Mutating a minibinder against a pentatricopeptide repeat protein

The target is a pentatricopeptide repeat-containing protein from Diplodia seriata.

Target sequence: MVAKGLQVPPHIYTSLMTHYFERHDLAAVDALWAQIEASGTVLDIVFFDRMIEQYARIHDVDRMMVFLKRMSNRGLAPGWPALQDVVVKLAEIGDWERFDQIVNDVEQGVGVARKGMRVSPDNVIHQFWKAVARKRALKPKPEPYQEIFPHAQQEKL

Starting binder sequence: SSSPSSSALAEVIREILADPDSPSARDLARDLIDWARDQGLPVDSDESTAEVVERFAELFGLNDDEAKALERLMREIRS

Predicted starting complex, target first:
Amino acid sequence: MVAKGLQVPPHIYTSLMTHYFERHDLAAVDALWAQIEASGTVLDIVFFDRMIEQYARIHDVDRMMVFLKRMSNRGLAPGWPALQDVVVKLAEIGDWERFDQIVNDVEQGVGVARKGMRVSPDNVIHQFWKAVARKRALKPKPEPYQEIFPHAQQEKL
Amino acid sequence: SSSPSSSALAEVIREILADPDSPSARDLARDLIDWARDQGLPVDSDESTAEVVERFAELFGLNDDEAKALERLMREIRS
Repeated sequence: MVAKGLQVPPHIYTSLMTHYFERHDLAAVDALWAQIEASGTVLDIVFFDRMIEQYARIHDVDRMMVFLKRMSNRGLAPGWPALQDVVVKLAEIGDWERFDQIVNDVEQGVGVARKGMRVSPDNVIHQFWKAVARKRALKPKPEPYQEIFPHAQQEKL
Repeated sequence: SSSPSSSALAEVIREILADPDSPSARDLARDLIDWARDQGLPVDSDESTAEVVERFAELFGLNDDEAKALERLMREIRS
């Protein structure tokens, strides 16, 4: 489609996606994504952050995580607000395994958190880390040690 | 399938412009002005706006009503 020297800039796709999310037309979102993939359009951080935010808003954790992975596969790292949406949503559904993985990636500057976005967890005024701390306080406590003793667990072996 | 006028993008743009009073139509018009300016196309007079709209109408397969709607929106926004 796109003629040489005339490329659709990513912010137009971002606006169009926002339009369909606001109308709750997820089939149109999927159709537009398929066209973007077929066209080979180069997308930016703003586009992926918006997709992550929009799927988080409608509580579609699976699609939220798909777009986070697509972003990472393209060598892009999400902005802090999008990462916050991800960890907040994962905590809300009780997915502490993926929550902890994302937080660890941010601490290590790997995976979804590329080099250059690391901020110390000790920075308690940073909005991302404030959100992480708040959600960790809601995490269920582990069961007391009595369940790790072998003699207490003979019924399932 | 690679034609811009038959693409999902073009269909979305046409759908939005069919309701030109919507906030989405205004946002789209602003984005298209920004795109034209990034390409070195002026959008600072009624004549230059009409020329840009003609290019977008060809690119996205806009009918006369859609193109007129876009032109009016761009005139309102560019000032």

Every structure and binding outcome here is a computational prediction, and none comes from an assay.

1. Would you expect Leu9 to Ala to loosen the binder's hold on the target? Leu9, in the binder's first helix, rests against target Val8 and Leu16. Yes, the predicted hold loosens, and the starting design remains the baseline. The variant has no reliable bound pose, but the likely cause is the loss of hydrophobic packing that the starting arrangement depends on.

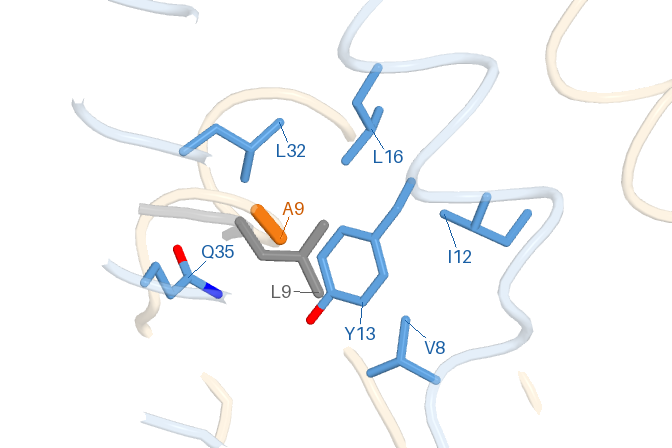
Leu9 to Ala, with the old side chain gray, the new one orange, and target residues including Val8, Leu16 and Gln35 blue. Each close-up shows one of several predicted models, with close polar atoms joined by dashes; some don't hold up in repeat predictions, and the text doesn't count them.

2. Is Val12 to Ala an improvement? This first-helix valine packs against target Leu16 and Tyr20. Yes, predicted binding improves greatly, and the variant becomes the baseline. Ala12 keeps both partners. Binder Ala8 now meets target Ala31, the backbones of binder Ala8 and Leu9 hydrogen-bond to target Gln35, and Leu9 leaves target Leu16. The smaller side chain probably lets the helix settle into a better position.

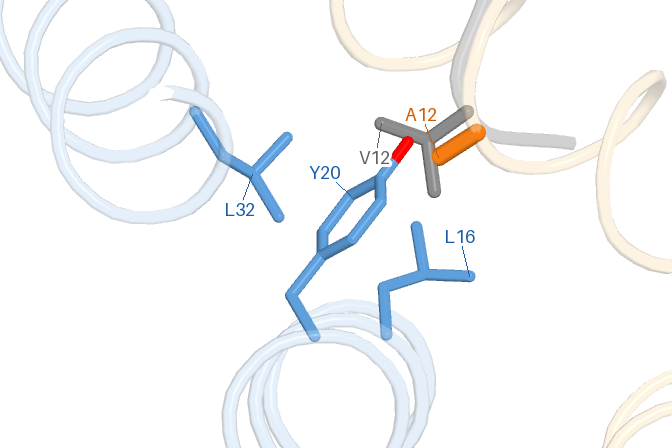
Val12 to Ala beside target Leu16, Tyr20 and Leu32.

3. What does Ser1 to Asn do to binding? Ser1 sits at the binder's N-terminal tip and has no lasting contact with the target. Predicted binding is about the same, so the baseline stays. Asn1 finds no steady partner either, which probably explains why the swap matters so little.

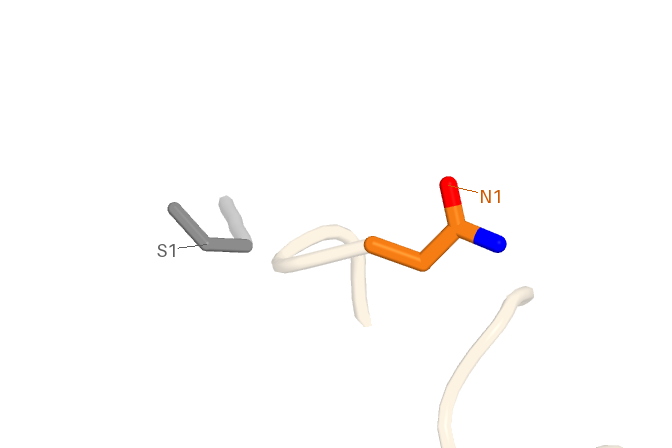
Ser1 to Asn, with the old binder laid onto the new pose and no target residue near enough to draw.

4. Is a variant combining Glu15 to Gln, Ile16 to Leu and Leu32 to Val predicted to bind less or more avidly than the baseline? In the first helix, Glu15 packs against and hydrogen-bonds to target Tyr20 and forms a salt bridge with target Arg23, while Ile16 lies against target His19. Second-helix Leu32 grazes target Ile12. Far less avidly, the prediction says, and all three mutations are dropped. No dependable pose emerges. Losing the salt bridge may contribute, but this step cannot separate the causes.

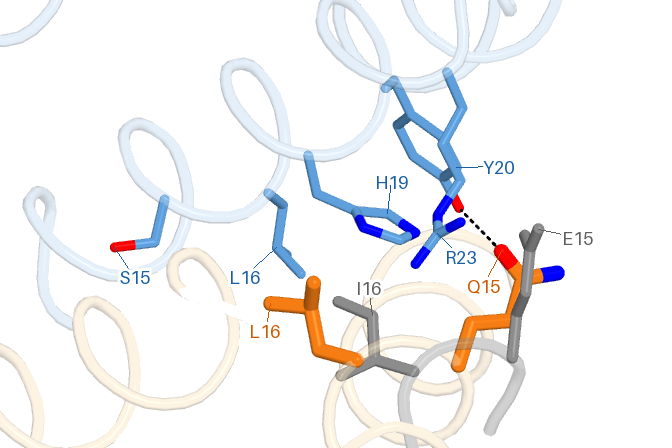
Glu15 to Gln and Ile16 to Leu near target His19, Tyr20 and Arg23.

5. How does Ala12 to Arg, together with Ile16 to Leu, look for binding? Ala12 nestles against target Leu16 and Tyr20, and Ile16 against target His19. Very poor: predicted binding deteriorates sharply, and the baseline stands. The binder cannot be placed with confidence. A long, charged arginine plausibly fits badly where a methyl group met hydrophobic surface, though it is not tested alone.

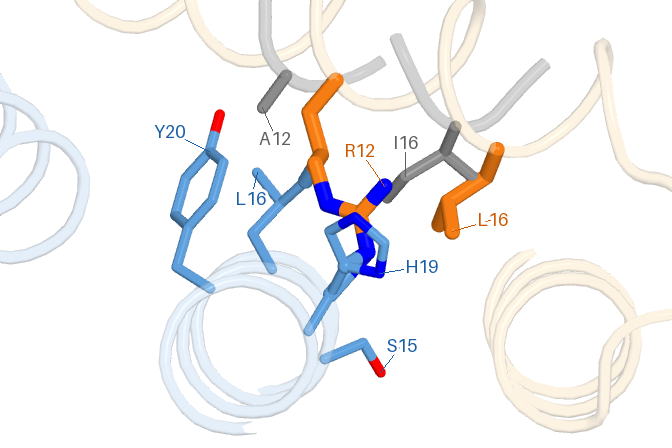
Ala12 to Arg and Ile16 to Leu with target Ser15, Leu16, His19 and Tyr20.

6. Would you expect Pro4 to Gln to weaken the binder's grip? Pro4 lies in the opening loop, without a steady target partner. No, the computed grip is essentially unchanged, and the proline stays. Gln4 only brushes target Met1 and Ala3, apparently too lightly to matter.

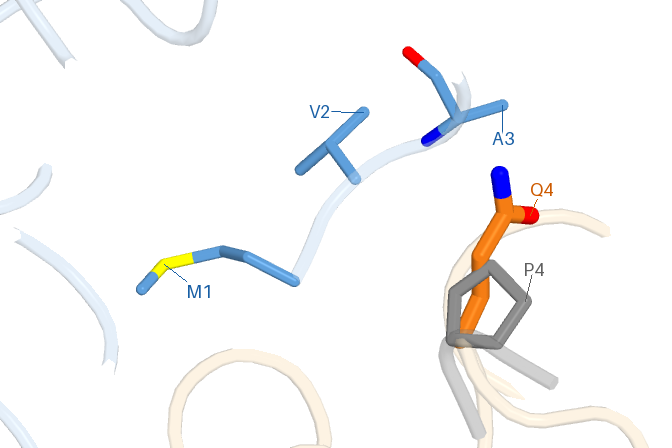
Pro4 to Gln near target Met1, Val2 and Ala3.

7. Does pairing Ser5 to Ala with Leu59 to Phe improve predicted binding? Loop residue Ser5 makes no stable contact, while Leu59, in the third helix, leans on target Val2. No, predicted binding is neither better nor worse, and neither mutation is kept. Neither new residue holds on to the target. Binder Ile13 gains packing against target Leu16 while binder Asp31 loses it against target Ile12, so gains and losses may cancel in this setting.

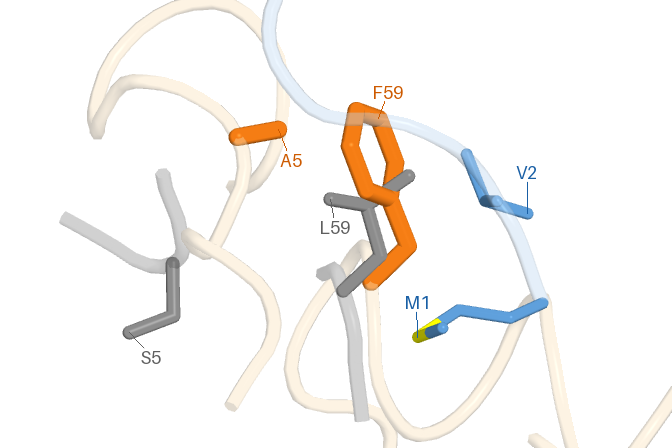
Leu59 to Phe and Ser5 to Ala with target Met1 and Val2.

8. What follows from combining Glu11 to Gln, Leu28 to Lys and Asp31 to Asn? First-helix Glu11 skims target Tyr20. In the second helix, Leu28 lightly touches target Leu16, and Asp31 packs against target His11 and Ile12 and hydrogen-bonds to target Ser15. Predicted binding becomes much weaker, so the baseline holds. There is no trustworthy pose to inspect. Removing two negative charges and putting lysine near a hydrophobic patch could each play a part.

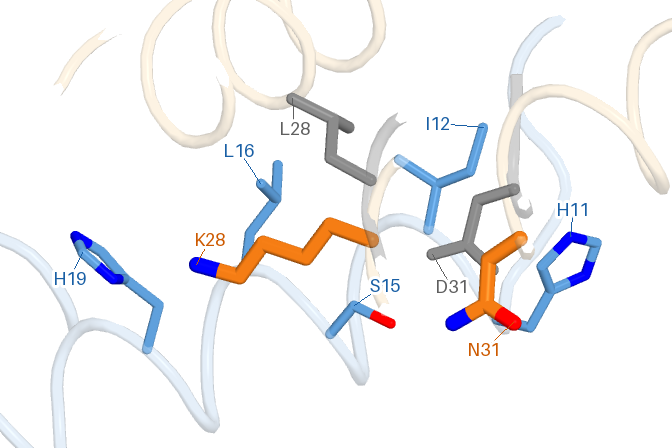
Asp31 to Asn and Leu28 to Lys, laid onto the earlier design's pose, near target His11, Ile12, Ser15 and Leu16.

9. With Ala12 to Trp and Leu41 to Trp, is modelled binding less or more avid? Ala12 contacts target Leu16 and Tyr20, and loop residue Leu41 has no regular partner. It is predicted to be less avid, and the pair is discarded. Trp12 keeps the old contacts and reaches target Ala31, Leu32 and Gln35, but binder Ala8 loses its packing against that Ala31 and Leu32. Trp41 grazes target Leu6, which binder Gln39 now also meets. The bulky ring at position 12 may be displacing useful packing, though the two mutations are not separated.

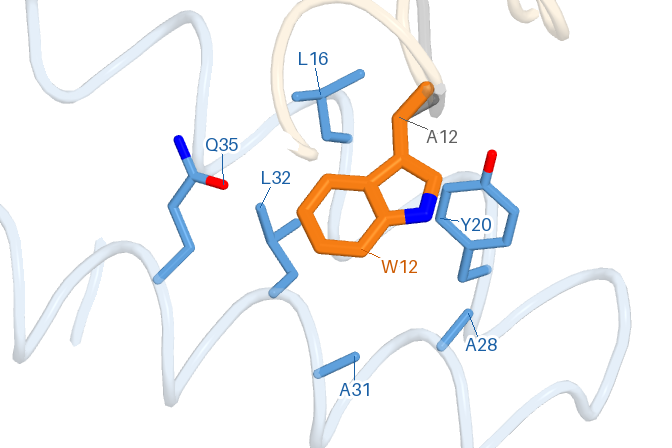
Ala12 to Trp among target Leu16, Tyr20, Ala31, Leu32 and Gln35.

10. How do Ala8 to Phe, Ile13 to Arg and Arg55 to Met look together? Ala8 sits against target Ala31, Leu32 and Gln35, with a backbone hydrogen bond to the last. Ile13, also in the first helix, just reaches target Leu16, and third-helix Arg55 has no steady contact. Poor: computed binding falls steeply, and none is carried forward. The pose is uncertain, but crowding at position 8 and a charge beside target Leu16 are both plausible causes.

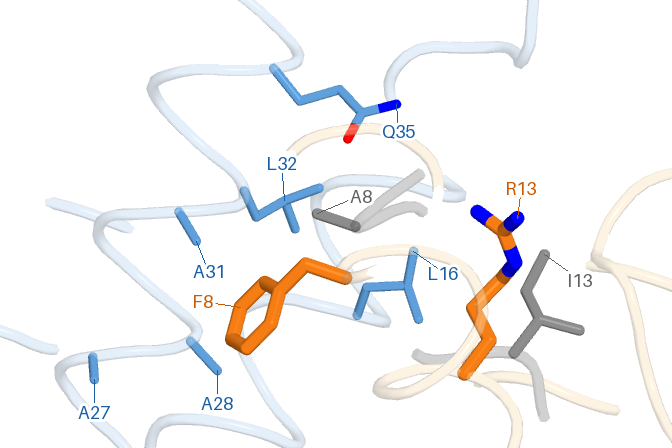
Ala8 to Phe and Ile13 to Arg near target Leu16, Ala31, Leu32 and Gln35.

11. Would you expect Leu9 to Ala, with Asp34 to Arg, to loosen the hold? In the baseline, Leu9 bonds to target Gln35 through its backbone, and second-helix Asp34 brushes target His11. No, the predicted hold tightens, and this becomes the baseline. Ala9 keeps the backbone bond, and Arg34 packs against target His11. Binder Ile13 and Leu32 settle onto target Leu16 and Ile12 respectively, while binder Asp31 trades target Ile12 for a backbone bond to His11. Unlike in step 1, Leu9 has already left target Leu16, which may make its side chain dispensable. Arg34 could also be supplying the gain.

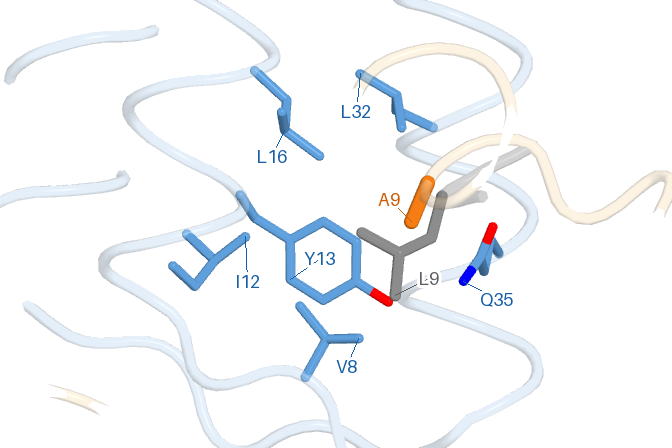
Leu9 to Ala with target Val8, Tyr13, Leu16 and Gln35.

12. Is Ile13 to Val a change for the better? Ile13 now presses against target Leu16. No, it is a predicted regression, and isoleucine stays. Val13 only skims target Ile12 and Leu16, and binder Trp35 loses target Val8. Binder Ala9 picks up target Val8 and Tyr13, and binder Leu28 picks up target Ile12, but these apparently cannot make up for valine's shorter reach.

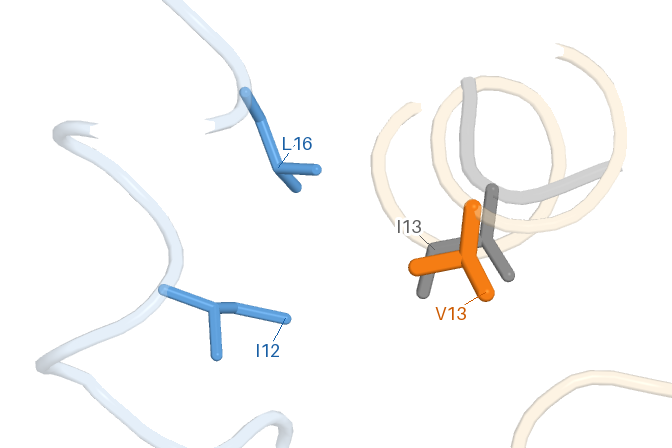
Ile13 to Val beside target Ile12 and Leu16.

13. What consequence does Leu59 to Phe have on its own? In this baseline, Leu59 lies against target Leu6. Modelled binding becomes much weaker, so leucine is retained. Phe59 still meets target Leu6 and binder Leu28 gains target Ile12, but binder Leu32 loses that Ile12 and binder Trp35 loses target Val8. The larger ring may disturb nearby packing. Since it is tolerated in step 7, its cost seems to depend on the surrounding sequence.

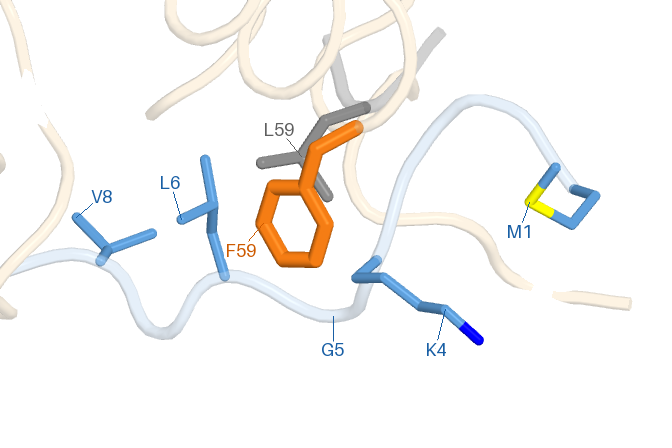
Leu59 to Phe near target Met1, Leu6 and Val8.

14. Is the Glu11 to Gln variant expected to bind less or more avidly than the baseline? Glu11 makes only glancing contact with target Tyr20. Less avidly, by prediction, and it is set aside. Gln11 touches that tyrosine just as lightly, so its own contact does not explain the result. Elsewhere, the backbones of binder Ala8 and Ala12 gain hydrogen bonds to target Tyr20, and binder Glu15 switches its bond from Tyr20 to target His19. Binder Ser24 loses that His19, and binder Leu32 loses target Ile12.

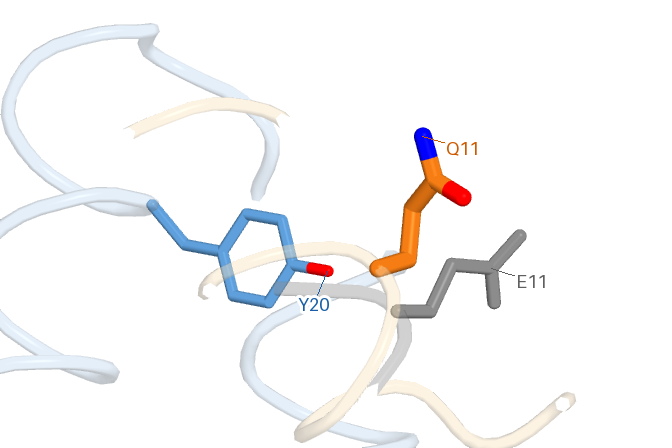
Glu11 to Gln beside target Tyr20.

15. How does the combination of Ala8 to Gln, Ile16 to Leu and Asp31 to Glu look? Ala8 touches target Leu32 and bonds through its backbone to target Gln35, and Ile16 rests on target His19. Asp31 packs against target His11 and hydrogen-bonds to it and to target Ser15. Promising: predicted binding improves, giving a new baseline. Gln8 keeps the Gln35 bond, packs against target Tyr20, Ala31 and Leu32, and bonds to Tyr20 through both side chain and backbone. Binder Leu16 retains target His19, and Glu31 bonds to target His11. Binder Glu15 shifts its bond from Tyr20 to His19, which binder Ser24 releases. Glutamine's flexible stem and polar tip seem well suited to the tyrosine, but no single mutation can take the credit.

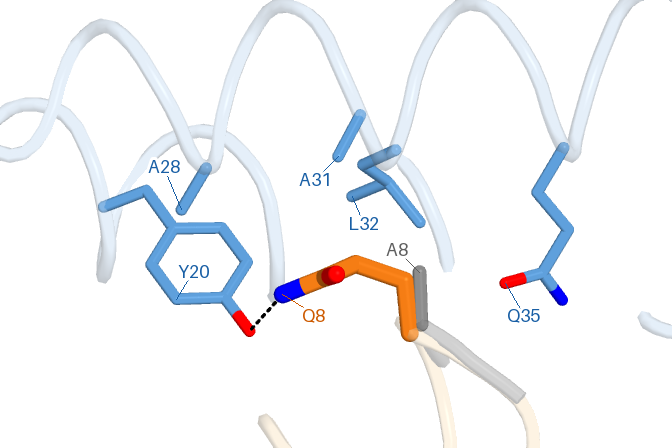
Ala8 to Gln among target Tyr20, Ala31, Leu32 and Gln35.

16. Would you expect Ala9 to Glu, Glu31 to Asp and Arg55 to Val to loosen the hold? Ala9's backbone bonds to target Gln35, Glu31 bonds to target His11, and Arg55 lies against target Val2. Yes, the predicted hold loosens greatly, and the baseline stays. Glu9 packs against target Val8, Tyr13 and Leu16 and hydrogen-bonds to Tyr13 and Gln35. Asp31 regains its contacts with target His11 and Ser15, and Val55 meets target Met1. However, binder Gln8 loses its backbone bond to Gln35, and binder Phe60 loses Val8. Burying a charge at position 9 may cost more than its new bonds repay, though the other mutations could contribute.

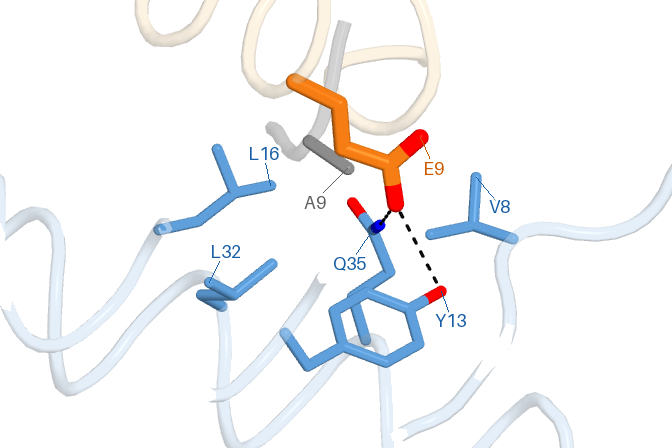
Ala9 to Glu among target Val8, Tyr13, Leu16 and Gln35.

The best design comes from step 15 and is predicted to bind far better than the start, with a confidently modelled interface. It carries Ala8 to Gln, Leu9 to Ala, Val12 to Ala, Ile16 to Leu, Asp31 to Glu and Asp34 to Arg.

Final binder sequence: SSSPSSSQAAEAIRELLADPDSPSARDLARELIRWARDQGLPVDSDESTAEVVERFAELFGLNDDEAKALERLMREIRS

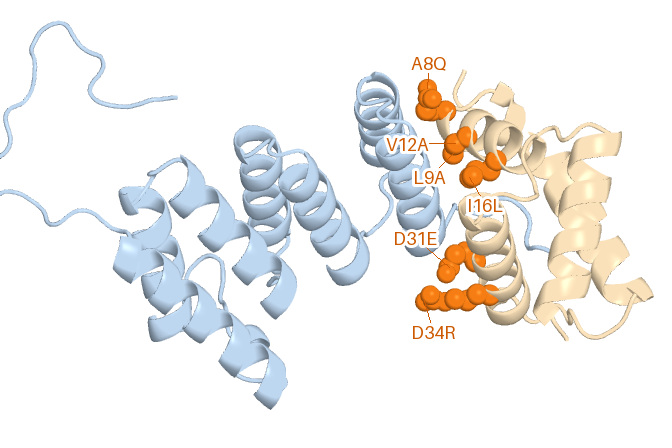
The final complex, with the target pale blue, the binder pale orange, and side chains that differ from the start as orange spheres.

So what does this target want? The predictions favor a first helix that fits closely against target Leu16, Tyr20 and Gln35. The clearest evidence, from single mutations, supports a small alanine at binder position 12, isoleucine's hydrophobic reach at 13, and glutamate over glutamine at 11. Gln8 and Ala9 hydrogen-bond along this face, while binder Glu15 and Leu16 meet target His19.

In the second helix, the favored design sets hydrophobic Leu32 on target Ile12 and aromatic Trp35 across target Leu6, Val8, Pro9 and Ile12, with the long polar side chains of Glu31 and Arg34 at target His11. The mutations kept at 8, 9, 16, 31 and 34 are supported only in combination.

The predictions argue against bulk at binder position 12 and, in the later baseline, phenylalanine at 59. More tentatively, because these come with other mutations, they disfavor phenylalanine at 8, losing the acid at 15 or 31, and charges at 9, 12, 13 or 28, which face the target's hydrophobic surface.